Nanobody variants against a Methylobacterium Rieske domain protein

The target was a Rieske domain-containing protein from Methylobacterium, and the binder was a 118-residue nanobody. The site was a patch of strands and adjoining loops with both acidic and hydrophobic side chains. Every structure and effect on binding came from computational prediction, and none was measured.

Target sequence: MTWIPVADLAEFEGRPVLAREAAGHALALYRVEGVVYATQARCTHAGALLTEGEVVEGYVECPAHYGLFEIATGRAQGGPVCRDLATYPVRVEGTRVWVEVGPEGA

Starting nanobody: QVQLQESGGGLVQAGGSLRLSCAASGTILSMYLTGWYRQAPGKEREFVATITPAGGTRYADSVKGRFTISRDNAKNTVYLQMNSLKPEDTAVYYCAVRENFRRGETYWGQGTQVTVSS

Numbering ran sequentially along each chain, without an antibody scheme. In the starting model, the binder's CDR1 residue L33 lay against target V56 and Y59, and framework Y37 and F47 met target E57. CDR2 ran along target Y59, L68, Q77 and G78, while CDR3 reached target V56, E57, E61, P63 and Y66. Each variant was made from, and compared with, the best design so far, called the template.

With A54V, the predicted association with the target improved. This CDR2 residue kept its backbone-to-backbone hydrogen bond with target Q77 and still rested against it. Valine may have covered Q77 better, but its unchanged contacts did not explain the gain. In CDR3, F101 picked up target Y59, and R102 left the backbone of target P63 for target E52 and E54. A54V was carried forward.

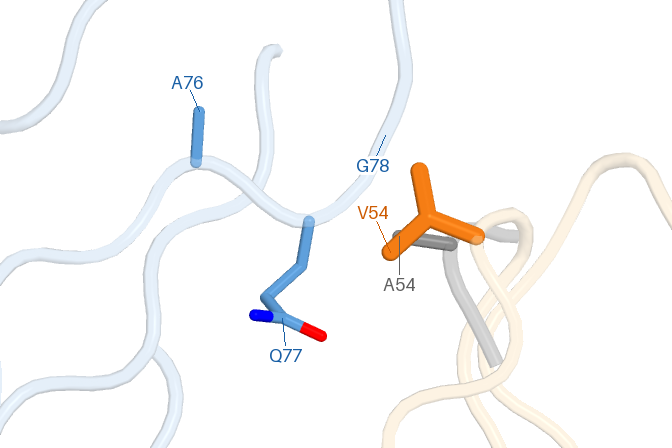
A54V beside target A76, Q77 and G78, with the old side chain gray, the new one orange and target residues blue. The close-ups each come from a single predicted structure, whose polar contacts are dashed; the text counts only contacts that most of the models share.

When the binder took on T50I+R58K+N100K+G104W, the predicted result was an improvement in binding. In CDR2, I50 traded threonine's hydrogen bond to target Y59 for packing against target E57 and Y59. K58 kept arginine's hydrogen bond to the target E57 backbone but formed its salt bridge with target E33 instead of E70. In CDR3, position 100 moved from target Y66 to P63 and H65. Glycine 104 had made no steady contact, whereas W104 lay against target E61 and Y66 and hydrogen-bonded to the C62 backbone.

The pose also shifted, bringing binder M31 onto target Y66 and breaking the salt bridge between binder R98 and target E57. The added hydrophobic surface plausibly helped, though no replacement could be credited alone. All four entered the template.

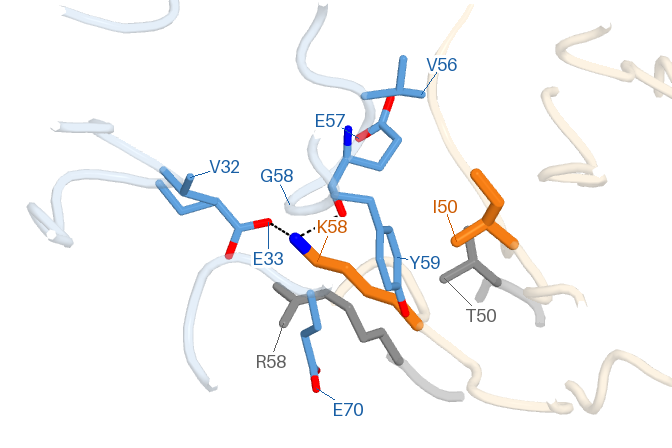
R58K+T50I with target E33, E57, Y59 and E70.

Carrying Y32F+E99Q, the binder formed a stronger predicted interaction than the template did. In CDR1, F32 touched target Y66 as the tyrosine had. CDR3 position 99 made no steady contact before or after, and binder K100 lost target H65, so the contacts offered no explanation. Removing a negative charge may have suited this acidic site, but the replacements were not tested separately. Both were kept.

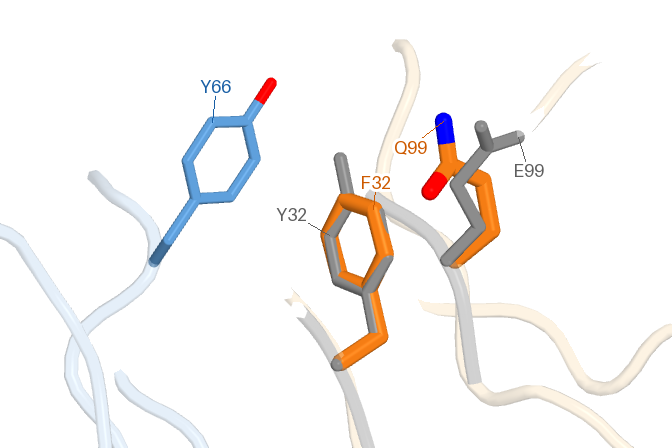
Y32F+E99Q with target Y66.

My read on I50V+T52Y was a large loss in predicted affinity. The variant could not be placed reliably on the target. Valine shortened the side chain that had met target E57 and Y59. Tyrosine put a large ring where T52 had nestled among target Y59, L68 and Q77 and hydrogen-bonded to Q77. Crowding there was a possible cause, and neither replacement was kept.

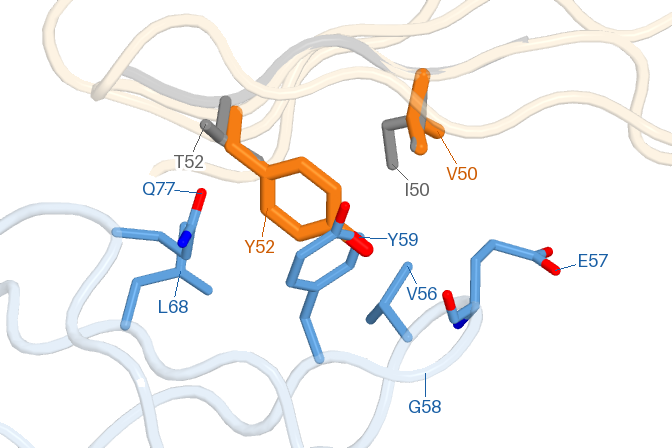
T52Y+I50V laid onto the template's pose, with target E57, Y59, L68 and Q77.

With R98V, the modelled binder gripped the target far worse, and no dependable binding position emerged. In the template, this CDR3 arginine lay across target V56 and E61 and formed a salt bridge with E61. Valine had neither the reach nor the charge, and as the only replacement it suggested that the interface relied on arginine here. R98 stayed.

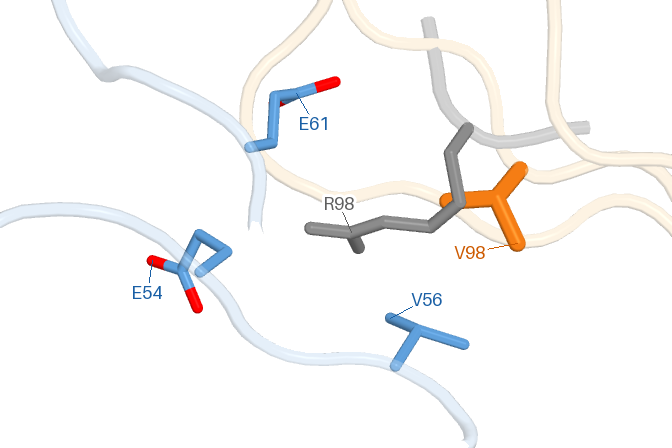
R98V with target E54, V56 and E61.

Variant T52H+P53S+T57I+R98Y behaved as a severely compromised binder in the prediction. Its placement was too uncertain to read contacts from. It gave up the threonine bonded to target Q77, the CDR2 proline resting on target L68, Q77 and G78, and the arginine paired with target E61. Binder T57 had only grazed target Y59. The lost arginine was a likely contributor, given R98V, and the template stood.

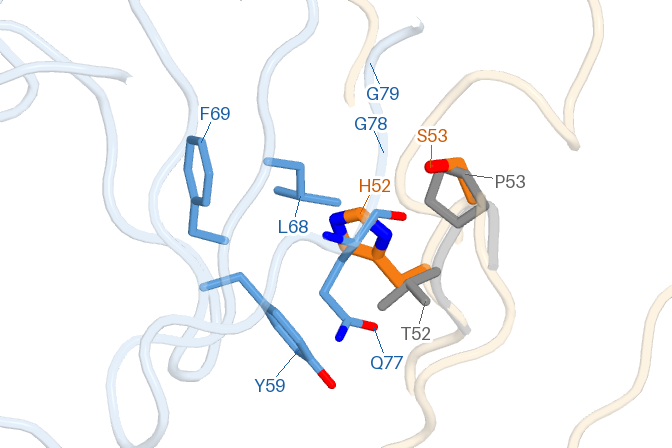
T52H+P53S laid onto the template's pose, with target Y59, L68, Q77 and G78.

With M31S+I50R+K100M+W104Y, the predicted association deteriorated sharply, leaving no trustworthy model of the complex. Binder M31, K100 and W104 had all touched target Y66, so three of its neighbours changed at once. Tyrosine also lacked the indole ring with which W104 had spanned target E61 and Y66. Arginine at 50 brought a long, charged chain to where isoleucine had met target E57 and Y59. The causes could not be separated, and the set was dropped.

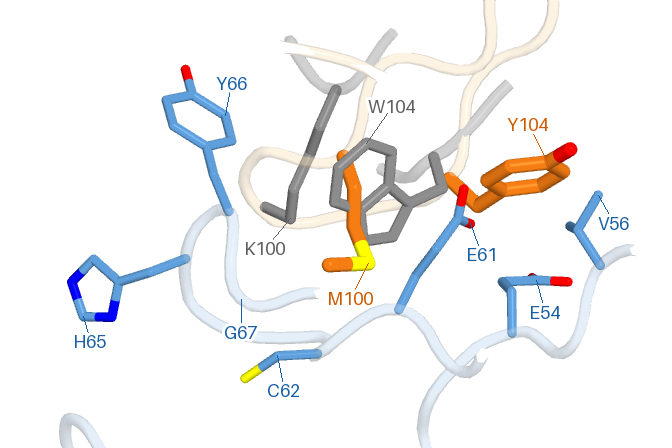
W104Y+K100M laid onto the template's pose, with target E61, C62, H65 and Y66.

Giving the binder L33Q+P53F+R98Y+W104Y resulted in a heavy predicted loss of binding. No convincing arrangement was found. Glutamine put a polar amide where L33 had covered target V56, Y59 and L68, a patch that seemed suited to a hydrophobic side chain. Phenylalanine replaced the compact proline beside target Q77 and G78, and the two tyrosines replaced the residues flanking target E61. None was retained.

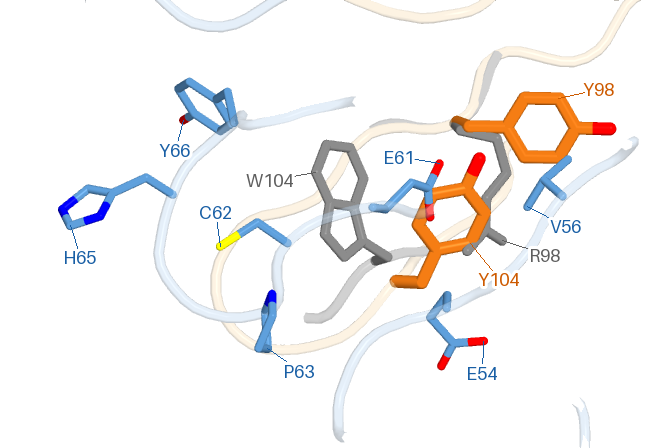
W104Y+R98Y laid onto the template's pose, with target V56, E61, C62 and Y66.

Carrying M31Q+G56S+K58R+R98H, the binder made a much weaker predicted interaction than the template. Binder S56 gained a hydrogen bond to target Q77, and R58 preserved the links to target E33 and the E57 backbone. However, binder Q31 lost target Y66, and binder P53 lost target Q77. H98 still touched target V56 but no longer met E61. The shorter, mostly neutral histidine probably could not stand in for arginine, though it was not tested alone. The template was unchanged.

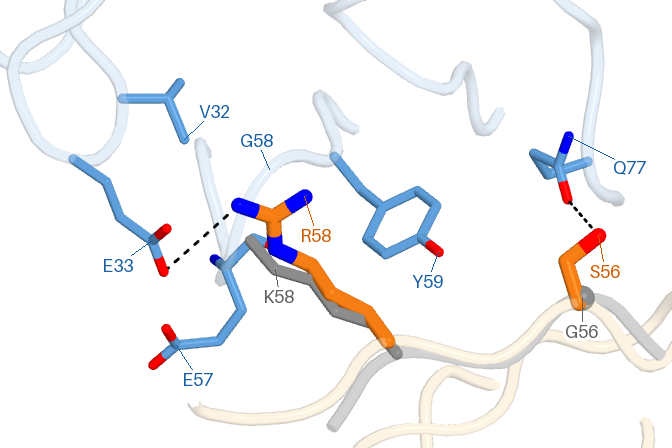
K58R+G56S with target E33, E57, Y59 and Q77.

I read M31L+V54I+G56Y+T57L as a steep drop in predicted affinity. Binder I54 kept valine's contacts with target Q77, and Y56 leaned on Q77 as well. Yet L31 no longer held target Y66, L57 made no steady contact, and binder T52 lost target L68. The extra bulk may have unseated CDR2, although these modest contact changes did not fully account for the drop. The variant was set aside.

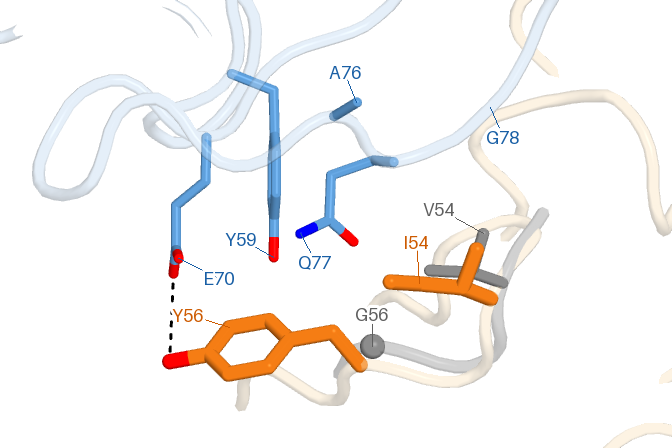
V54I+G56Y with target Y59, A76, Q77 and G78.

With L33Y+T52D+T57V+R98K, the binder was predicted to grip far worse, and its position on the target was unresolved. Tyrosine enlarged the residue over target V56, Y59 and L68, and aspartate brought a negative charge next to target Y59 and L68. T57V altered a marginal contact. Lysine kept the positive charge facing target E61, but with three other replacements present, its adequacy remained unknown. Nothing was carried forward.

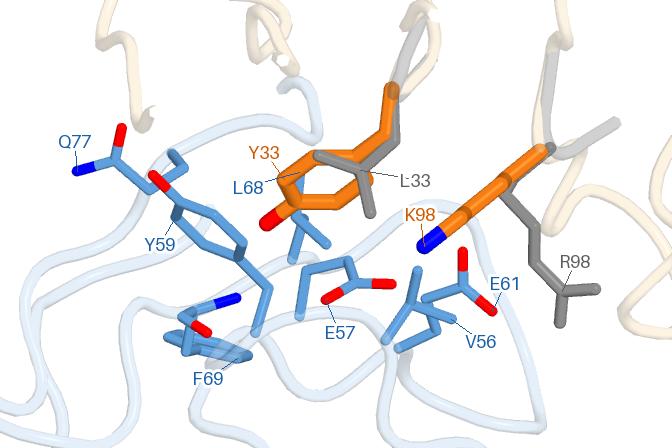
L33Y+R98K laid onto the template's pose, with target V56, Y59, E61 and L68.

Variant T52P+G56N+K58R+R98F was modelled as a badly compromised binder. It had no credible docking position. Proline removed the hydroxyl at 52 and constrained the CDR2 backbone near target Q77, while phenylalanine could not form a salt bridge with target E61. Either might have outweighed the milder changes at binder 56 and 58. The template stayed.

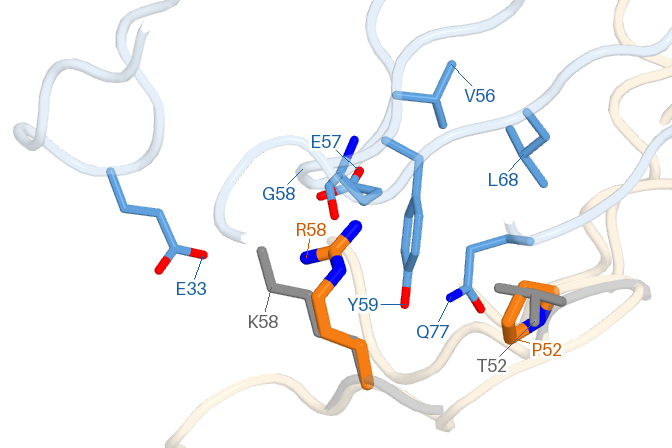
K58R+T52P laid onto the template's pose, with target E33, E57, Y59, L68 and Q77.

With G56T, the predicted association held at about the template's level. Glycine had only brushed target Y59 and Q77, whereas threonine lay against Q77 and hydrogen-bonded to it. Meanwhile, binder Y37 lost its packing against target E57. The changes may have cancelled, or a bond at the edge of the interface may have been worth little in competition with water. G56 was retained.

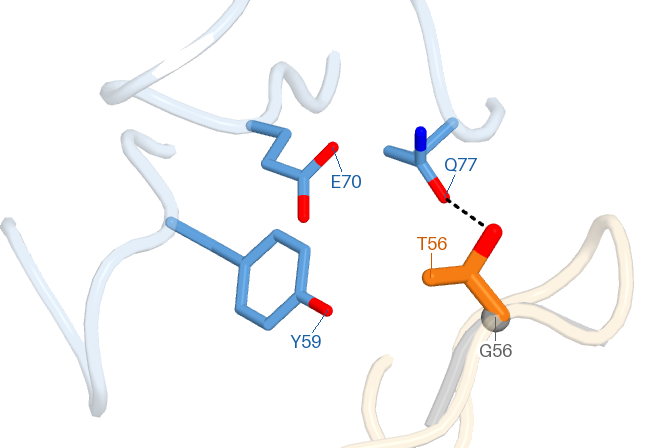
G56T with target Y59, E70 and Q77.

Once the binder took on F32L+G56D+K58T+W104I, the predicted result was a major loss of binding. Binder D56 gained a salt bridge to target R75 and a hydrogen bond to Q77, but sat near acidic target E70. T58 bonded to target Y59 and gave up E33 and E57, and binder D61 now lay close to the like-charged target E33. I104 kept only target E61, losing Y66 and the C62 backbone. Binder L32 and M31 also lost Y66, although K100 gained a backbone hydrogen bond to it. Thinner cover on Y66 and charge repulsion probably outweighed the new bonds. The set was discarded.

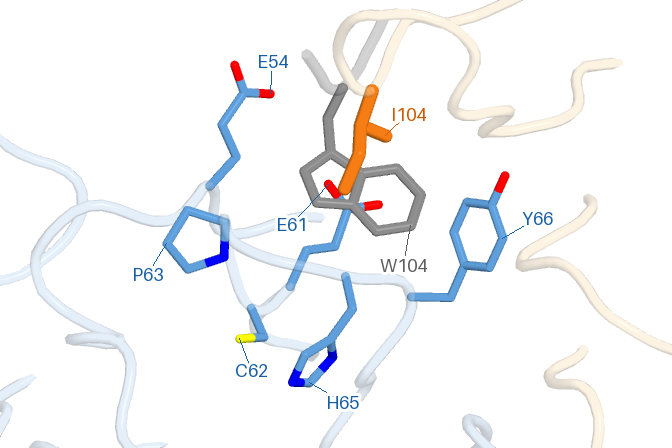
W104I with target E61, C62, H65 and Y66.

Carrying L33E+I50M+K58R+R98Y, the binder interacted far more weakly than the template in the prediction. No reliable complex was obtained. Glutamate brought a charge to the hydrophobic patch of target V56, Y59 and L68, and tyrosine removed the partner of target E61, both plausible liabilities. I50M and K58R, beside target E57, were more conservative but could not be judged apart. None was adopted.

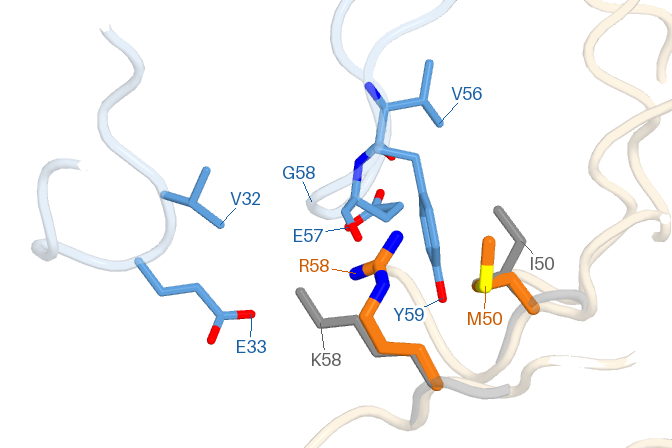
K58R+I50M laid onto the template's pose, with target E33, V56, E57 and Y59.

My reading of T52L was a large loss in predicted affinity, with the binder no longer settling into a well-defined position. Leucine was bigger than threonine and had no hydroxyl for target Q77. This single replacement suggested that the space among target Y59, L68 and Q77 favored threonine's small, polar shape, consistent with the poor showing of the variants containing Y, H, D or P there. T52 stayed.

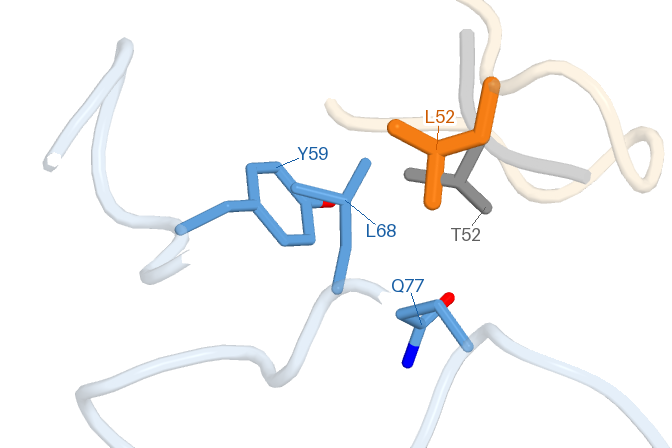
T52L with target Y59, L68 and Q77.

The best design overall carried Y32F+T50I+A54V+R58K+E99Q+N100K+G104W. It was predicted to bind far better than the starting nanobody, although its modelled interface was only moderately certain.

Final nanobody: QVQLQESGGGLVQAGGSLRLSCAASGTILSMFLTGWYRQAPGKEREFVAIITPVGGTKYADSVKGRFTISRDNAKNTVYLQMNSLKPEDTAVYYCAVRQKFRRWETYWGQGTQVTVSS

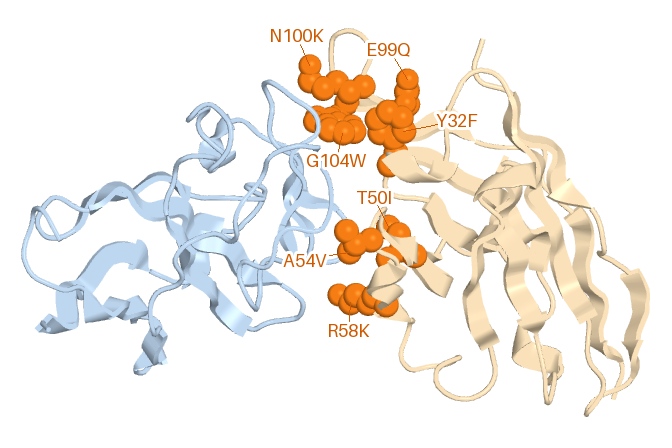
The whole final complex, with the target pale blue, the binder pale orange and side chains that differ from the start as orange spheres.

The predictions most clearly favored two binder residues, each tested by a single replacement: arginine at 98, spanning target V56 and pairing with E61, and threonine at 52, fitted among target Y59, L68 and Q77. A single replacement also favored valine over alanine at binder 54, beside Q77.

Evidence from grouped replacements was less specific. It favored hydrophobic L33 and I50 around target Y59, compact P53 by target G78, and a positive residue at binder 58 for target E33. Around target Y66 it favored binder M31, F32, K100 and the broad ring of W104. Framework Y37 and F47 stayed against target E57 but were never varied.

The predictions argued against replacing R98, enlarging T52, stripping cover from target Y66, or putting polar groups on the target's V56, Y59 and L68 patch. They also hinted that acidic binder residues suited this site poorly, and an extra hydrogen bond from binder 56 brought no predicted gain.